The target was a DUF2795 domain-containing protein from Burkholderiaceae. Its site was a patch of helices and adjoining loops, against which an antibody Fv was modelled. All structures were computed, and each change in binding reflects how a structure prediction model scored that variant's interface, not a measurement.

Target sequence: MTASGIPGESIDLQIADVLSEVQFPTNKDALVDAAREAGASNEVLAMLDGMPEQDYIDIESVTRLIGGSFSPGLGI

Starting Fv: VH: QVQLVQSGAEVKKPGASVKVSCKASGYDIESAIMHWVRQAPGQGLEWMGETIIFFGKTTYNEKFKGKATMTRDTSTSTAYMELSSLRSEDTAVYYCTIETVAPAYTTYWGQGTLVTVSS VL: DIVMTQTPLSLSVTPGQPASISCRSSQSLVLPLVPPRLEWYLQKPGQSPKLLIYKVSNRASGVPDRFSGSGSGTGFTLKISRVEAEDVGVYYCFQLSFSPFTFGGGTKLEIK

Predicted starting complex, target first:
């Protein structure tokens, strides 16, 4: 069950929701595929696809890159 | 293997500026998040801000907005921090540090750069 | 800003004996789906800080297993099961759960 695109939810939470079933370590392509399967919004898919080509060891390694730092005002 | 080498110590007068460099080797800096941390003489550590190197996105500690400017040049694997309008209370050792995630999470620290501001 | 309060401010330990350092945050460090981003550092005399523990309880690569971290919410502990002479220095906790990221005030460990 994906919560991607829920109004008012922080981008960090939206990313965490669509990647909740992912097994780490993984790579960017696998993250995009998993998020698409989980019904992520086009915005979330674009953010994931824009990440560097590297191994990701946990969900935090993803949200540290594209979570709150990309979303204006998400420090709330 | 991973190494951060910072520019040498600086002595400055109040009102001047200084630019500290931090050159990374042994790691693809674009895969890292860099932080700057200061330590005044005999004091503890204070976080100044972070840069997500891949995107060039910097988040400052509000205390240092307008004082510090953090930049990077990925082609030379070098990050920079410029301090403006220096005052005596800016005297400190300034560290660059990166957090890395693969193959396992860790942090690497530069050797520190002493900036002394004296009248 | 989240204030990180370390206790004790200093301790003096006989080699081979345990040590315990406490770190308390002024607000909960809980994050969704991941452990709190709470780290422990050792700064040996004249050196840069070195990571010991990340995400509350994970030892960084190369850190001896006599170091362990625990805690949740607002209270965190670093334990050294058997202090060695090389453990001398200042220990800092550091939170990266919420910006601005903040260090504790430090705990100086000495050998007696």
């Amino acid at each position: 069950m994906t919560a991607s695109g829920i109004p008012g939810e922080s981008i960090d939470l939206q990313i965490a929701d669509v990647l909740s079933e992912v097994q780490f370590p993984t790579n960017k392509d696998a993250l995009v595929d998993a998020a698409r399967e989980a019904g992520a919004s086009n915005e979330v898919l674009a953010m994931l696809d824009g990440m560097p080509e590297q191994d990701y060891i946990d969900i935090e390694s993803v949200t540290r890159l594209i979570g709150g730092s990309f979303s204006p005002g998400l420090g709330i | 293997q991973v190494q951060l080498v910072q520019s040498g110590a600086e002595v400055k007068k109040p009102g001047a500026s200084v630019k500290v460099s931090c050159k990374a080797s042994g790691y693809d800096i674009e895969s890292a998040i860099m932080h700057w941390v200061r330590q005044a003489p005999g004091q503890g550590l204070e976080w100044m801000g972070e840069t997500i190197i891949f995107f060039g996105k910097t988040t400052y500690n509000e205390k240092f907005k307008g004082k510090a400017t953090m930049t990077r040049d990925t082609s030379t694997s070098t990050a920079y921090m410029e301090l403006s309008s220096l005052r005596s209370e800016d005297t400190a050792v300034y560290y660059c540090t990166i957090e890395t995630v693969a193959p396992a999470y860790t942090t690497y620290w530069g050797q520190g750069t002493l900036v002394t501001v004296s009248s | 800003d989240i204030v990180m309060t370390q206790t004790p401010l200093s301790l003096s330990v006989t080699p081979g004996q345990p040590a315990s350092i406490s770190c308390r945050s002024s607000q909960s460090l809980v994050l969704p789906l991941v452990p709190p981003r709470l780290e422990w550092y050792l700064q040996k005399p004249g050196q840069s800080p070195k990571l010991l523990i990340y995400k509350v309880s994970n030892r960084a690569s190369g850190v001896p297993d006599r170091f362990s971290g625990s805690g949740s919410g607002t209270g965190f502990t670093l334990k050294i099961s058997r202090v060695e002479a090389e453990d001398v220095g200042v220990y800092y906790c550091f939170q990266l759960s919420f910006s601005p990221f903040t260090f504790g005030g430090g705990t100086k460990l000495e050998i007696k």

Numbering is sequential along each chain. Antibody residues are marked heavy or light, and all others belong to the target. At the start, heavy E50 and E99 formed salt bridges with R64, and heavy H35 hydrogen-bonded to it. Heavy I33, I52, F54 and F55 covered a nonpolar patch formed by M51, P52, L65 and I66, while light R37 and K55 paired with acidic E60.

## Step 1: light 37

R to K at light position 37, in CDR-L1, gave a better predicted binder, which became the running best. Lysine kept the salt bridge with E60 and remained near R64, but no longer pressed against it. Less crowding between positive side chains may explain the gain.

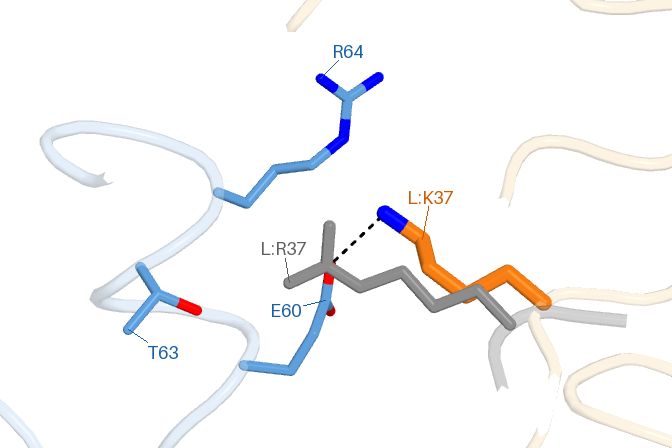
R to K at light position 37 beside E60 and R64, with the old side chain gray, the new one orange and target residues blue. Only one of the repeated predictions is pictured each time, with dashes for its possible hydrogen bonds; some don't hold up in repeat predictions, and the text doesn't count them.

## Step 2: heavy 101, light 33 and 34

V to F at heavy position 101, L to N at light position 33 and V to L at light position 34 made predicted binding far weaker and were dropped. The phenylalanine added contact with R64, but polar light N33 only grazed A16, where leucine had covered D12, L13 and A16. Light L34 left E60, and light K37 lost its salt bridge. No single edit could be blamed.

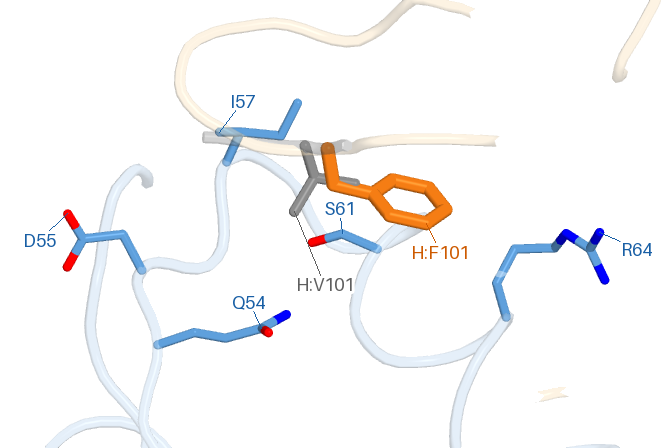
V to F at heavy position 101, with I57, S61 and R64.

## Step 3: light 34

Alone, V to L at light position 34 was inferior by the score, so valine stayed. Both side chains lay against E60. Elsewhere, heavy F55 lost L65 and heavy K57 gained F70, suggesting that the longer side chain altered the wider fit.

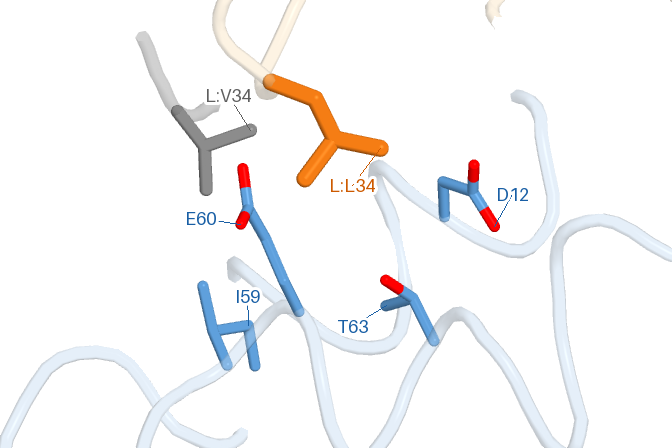
V to L at light position 34, with I59, E60 and T63.

## Step 4: heavy 104

A to V at heavy position 104, in CDR-H3, was predicted to weaken binding and was discarded. Alanine had made no consistent contact, and valine merely brushed I57. The added bulk may have acted indirectly, since the light K37 salt bridge and nonpolar contacts with M51 and L13 disappeared.

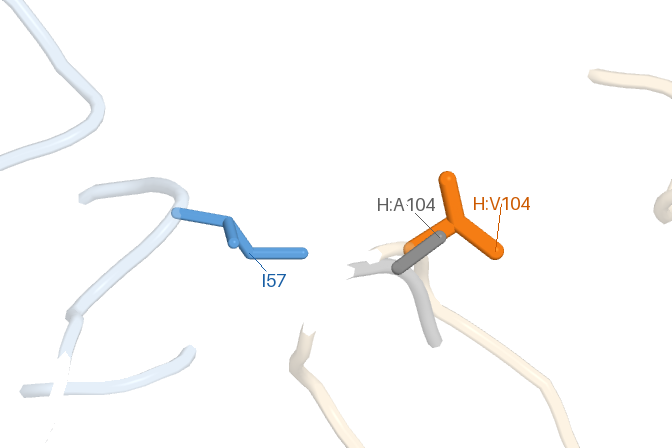
A to V at heavy position 104, with I57.

## Step 5: heavy 101, light 34 and 37

V to F at heavy position 101, V to L at light position 34 and K to L at light position 37 were together disfavored by the calculation and not kept. Light L37 touched E60 but could not form a salt bridge. The Fv shifted, bringing heavy E99 near the similarly charged E60 and taking heavy F55 off L65 and I66. The set included an edit already disfavored in step 3, leaving the others' roles unclear.

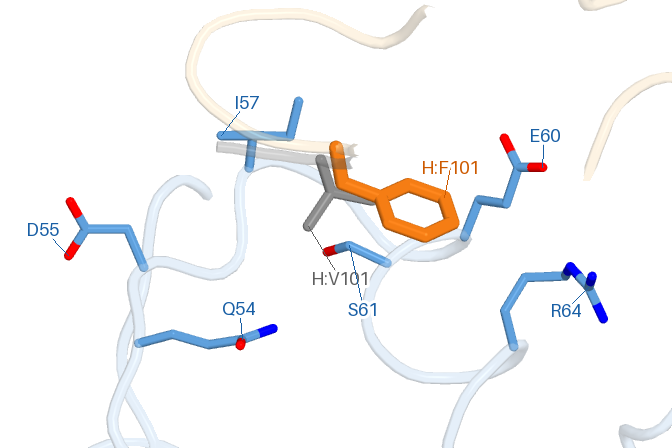
V to F at heavy position 101, with E60, S61 and R64.

## Step 6: heavy 31

With S to L at heavy position 31, in CDR-H1, predicted binding was stronger, and the edit joined the running best. Serine had hydrogen-bonded to Q54, whereas leucine rested against both P52 and Q54. Extending the nonpolar cover over this loop probably outweighed the lost bond.

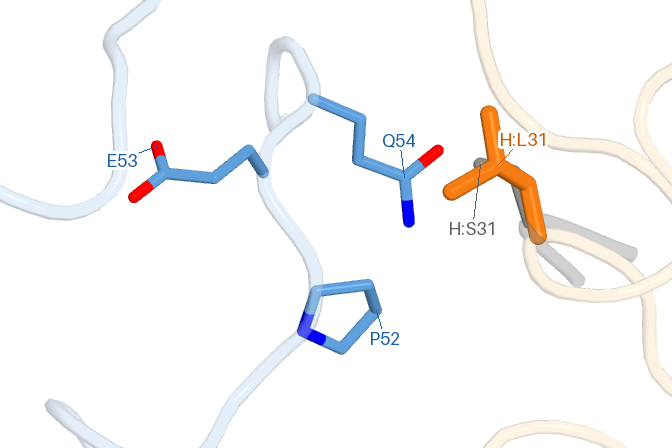
S to L at heavy position 31, with P52, E53 and Q54.

## Step 7: heavy 101, light 32 and 101

V to K at heavy position 101, P to I at light position 32 and F to W at light position 101 produced a poorer predicted binder than the running best. The lysine placed a positive charge beside R64, a plausible penalty. Light position 32 also traded L13 for L74 and G75, while light W101, like its predecessor, hardly reached R64. None was retained.

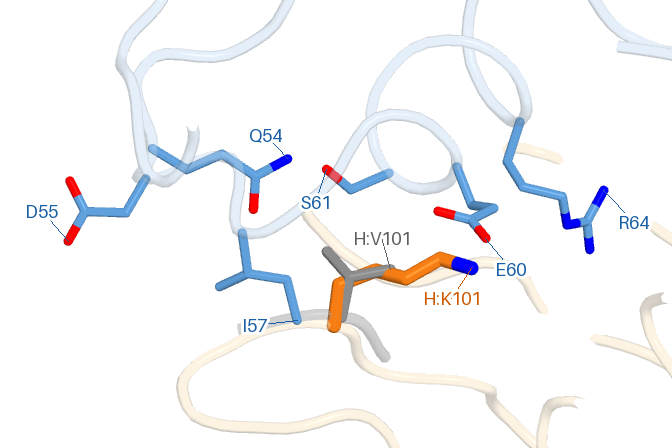
V to K at heavy position 101, with I57, S61 and R64.

## Step 8: heavy 102

A to S at heavy position 102 left predicted binding essentially unchanged, and the running best stood. Alanine had sat against D55, while serine only skimmed Q54 and D55. That CDR-H3 contact appeared to matter little.

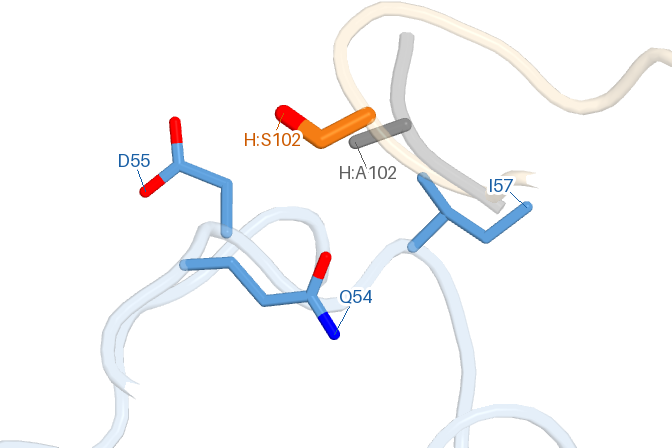
A to S at heavy position 102, with Q54 and D55.

## Step 9: heavy 54

F to L at heavy position 54, in CDR-H2, was predicted to weaken binding greatly and was rejected. Leucine still met M51 and P52, but the Fv moved, separating heavy I33 from L65, heavy V101 from I57 and light L33 from A16. The broad phenyl ring may have helped seat the whole antibody.

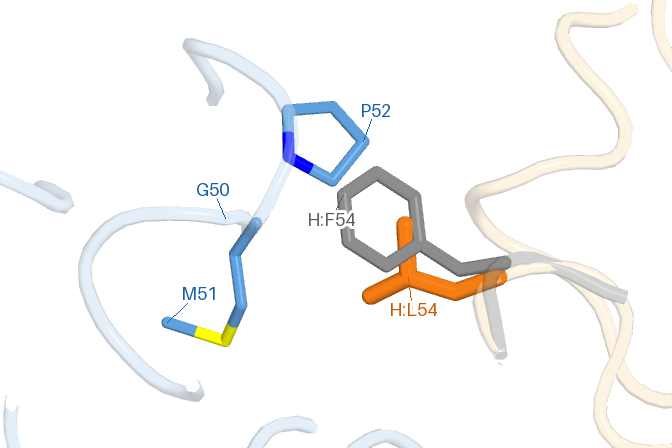
F to L at heavy position 54, with G50, M51 and P52 and the old binder overlaid on the new pose.

## Step 10: heavy 57, 99 and 101

K to F at heavy position 57, E to D at heavy position 99 and V to H at heavy position 101 were far inferior by the score and were dropped. The variant could not be placed reliably, so its contacts offered no explanation. The shorter aspartate might have compromised the salt bridge with R64, but it was not tested alone.

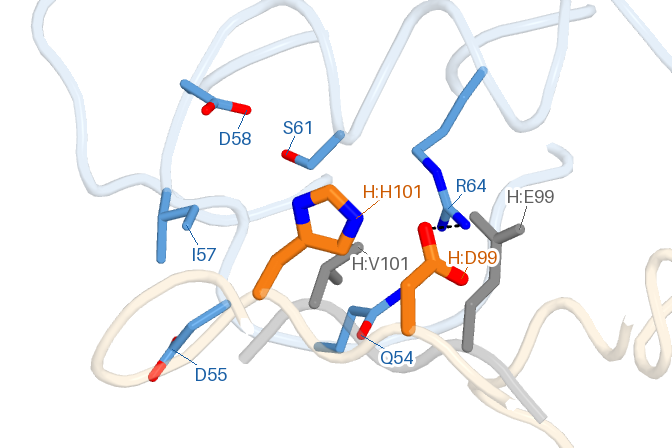
V to H at heavy position 101 and E to D at heavy position 99, with I57, S61 and R64.

## Step 11: heavy 102, light 35 and 37

A to S at heavy position 102, P to S at light position 35 and K to L at light position 37 were predicted to strengthen binding, and all entered the running best. Where proline had made no lasting contact, light S35 hydrogen-bonded to E60 through backbone and side chain. Light L37 gave up the salt bridge but lay against E60 and R64 without charge repulsion. Light L33 gained D17, and light F101 gained R64.

Heavy S102 again made only glancing contact and had been neutral alone, so the light edits probably mattered more. The new hydrogen bonds may have compensated for the salt bridge, support that light L37 had lacked in step 5.

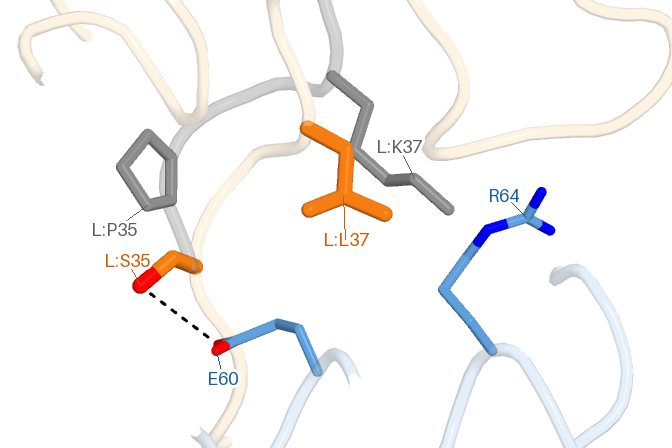
K to L at light position 37 and P to S at light position 35, with E60 and R64.

## Step 12: heavy 52 and 54, light 31

After I to L at heavy position 52, F to Y at heavy position 54 and L to I at light position 31, predicted binding was weaker, and the running best stood. Heavy L52 preserved contact with L65, but heavy Y54 lost M51, light I31 lost F70 and heavy F55 lost I66. These conservative edits seemed collectively to loosen the nonpolar fit.

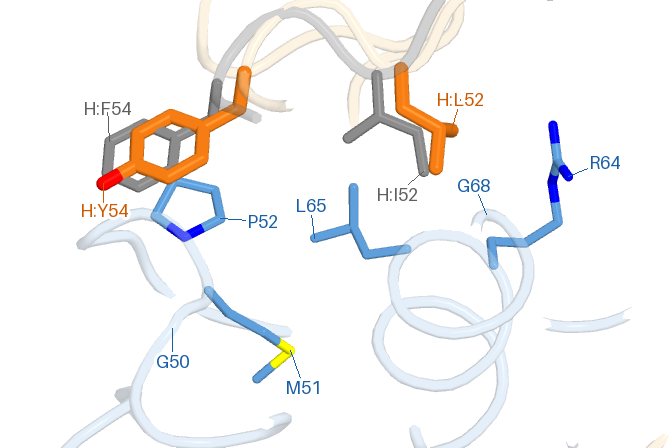
F to Y at heavy position 54 and I to L at heavy position 52, with M51, P52 and L65.

## Step 13: heavy 55

F to I at heavy position 55 yielded a poorer predicted binder, so phenylalanine stayed. Its ring had reached G50 and I66, whereas isoleucine found no stable contact, probably because it was too short.

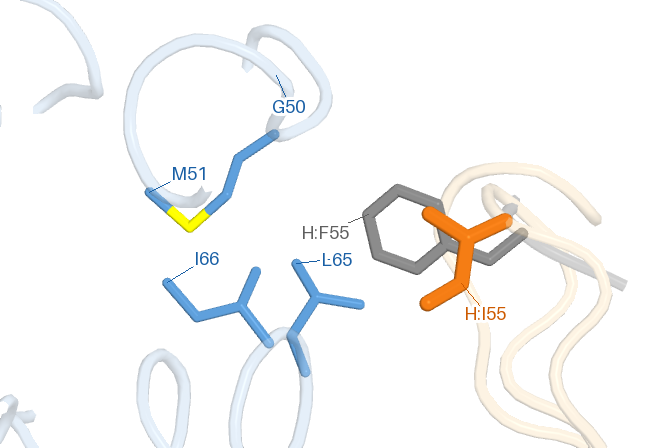
F to I at heavy position 55, with G50, L65 and I66.

## Step 14: light 31, 37 and 98

L to Y at light position 31, L to Q at light position 37 and F to I at light position 98 were disfavored by the calculation and set aside. Light Y31 moved from F70 to S71 and P72, and light I98 kept P72 but lost F70 and S71. Light Q37 and F101 both lost their packing against R64. Reduced cover of either F70 or R64 could have contributed.

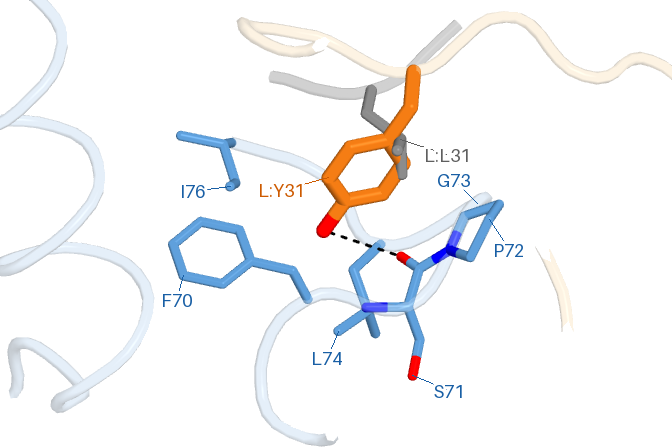
L to Y at light position 31, with F70, S71 and P72.

## Step 15: heavy 31 and 54, light 101

L to N at heavy position 31, F to Y at heavy position 54 and F to W at light position 101 were inferior by the score and not adopted. Heavy N31 kept Q54 but lost P52, heavy Y54 retained M51 and P52, and light W101 nearly lost R64. Looser packing was a likely cause, though the edits were not separated.

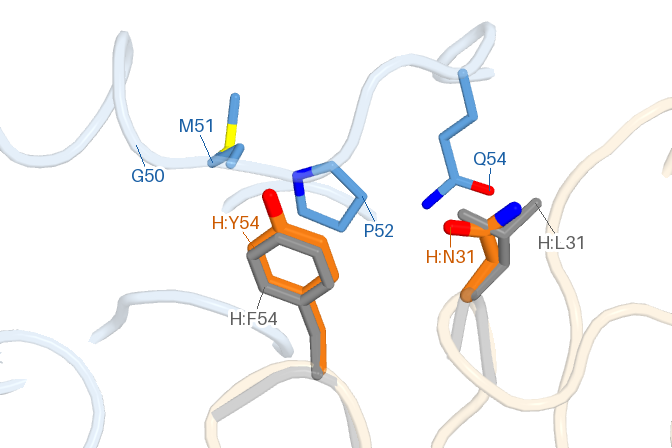
F to Y at heavy position 54 and L to N at heavy position 31, with M51, P52 and Q54 and the old binder overlaid on the new pose.

## The resulting design

The design from step 11 was the overall best and a far better predicted binder than the start. It carried S to L at heavy position 31, A to S at heavy position 102, P to S at light position 35 and R to L at light position 37.

Final Fv: VH: QVQLVQSGAEVKKPGASVKVSCKASGYDIELAIMHWVRQAPGQGLEWMGETIIFFGKTTYNEKFKGKATMTRDTSTSTAYMELSSLRSEDTAVYYCTIETVSPAYTTYWGQGTLVTVSS VL: DIVMTQTPLSLSVTPGQPASISCRSSQSLVLPLVSPLLEWYLQKPGQSPKLLIYKVSNRASGVPDRFSGSGSGTGFTLKISRVEAEDVGVYYCFQLSFSPFTFGGGTKLEIK

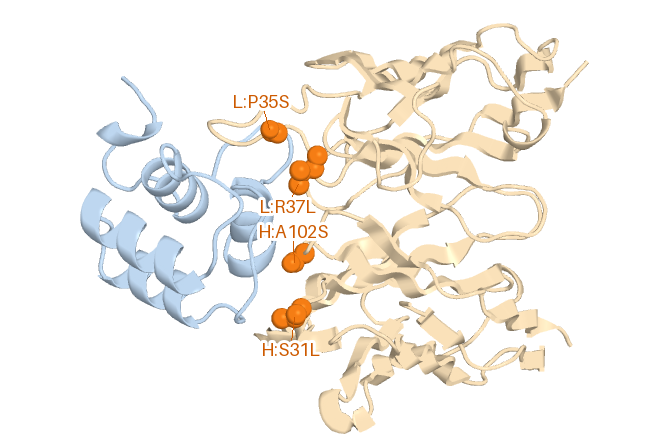
The final complex, with the target pale blue, the binder pale orange and side chains that differ from the start as orange spheres.

The predictions favored surrounding R64 with acidic heavy E50 and E99, hydrogen-bonding heavy H35, and nonpolar light L37 and F101. The neighboring acidic patch was best served by hydrogen bonds from light S35 to E60, alongside salt bridges from light K55 to D58 and E60. Over the nonpolar patch, they favored leucine at heavy position 31 and phenylalanine at heavy positions 54 and 55, with heavy I33 and I52 against L65. Light L31 and F98 covered F70. Several of these roles rested only on contacts or grouped edits.

The predictions argued most directly against aliphatic replacements for the two CDR-H2 rings and extra bulk at light position 34 or heavy position 104. Larger or positively charged replacements for heavy V101 were also disfavored, though only ever tried alongside other edits.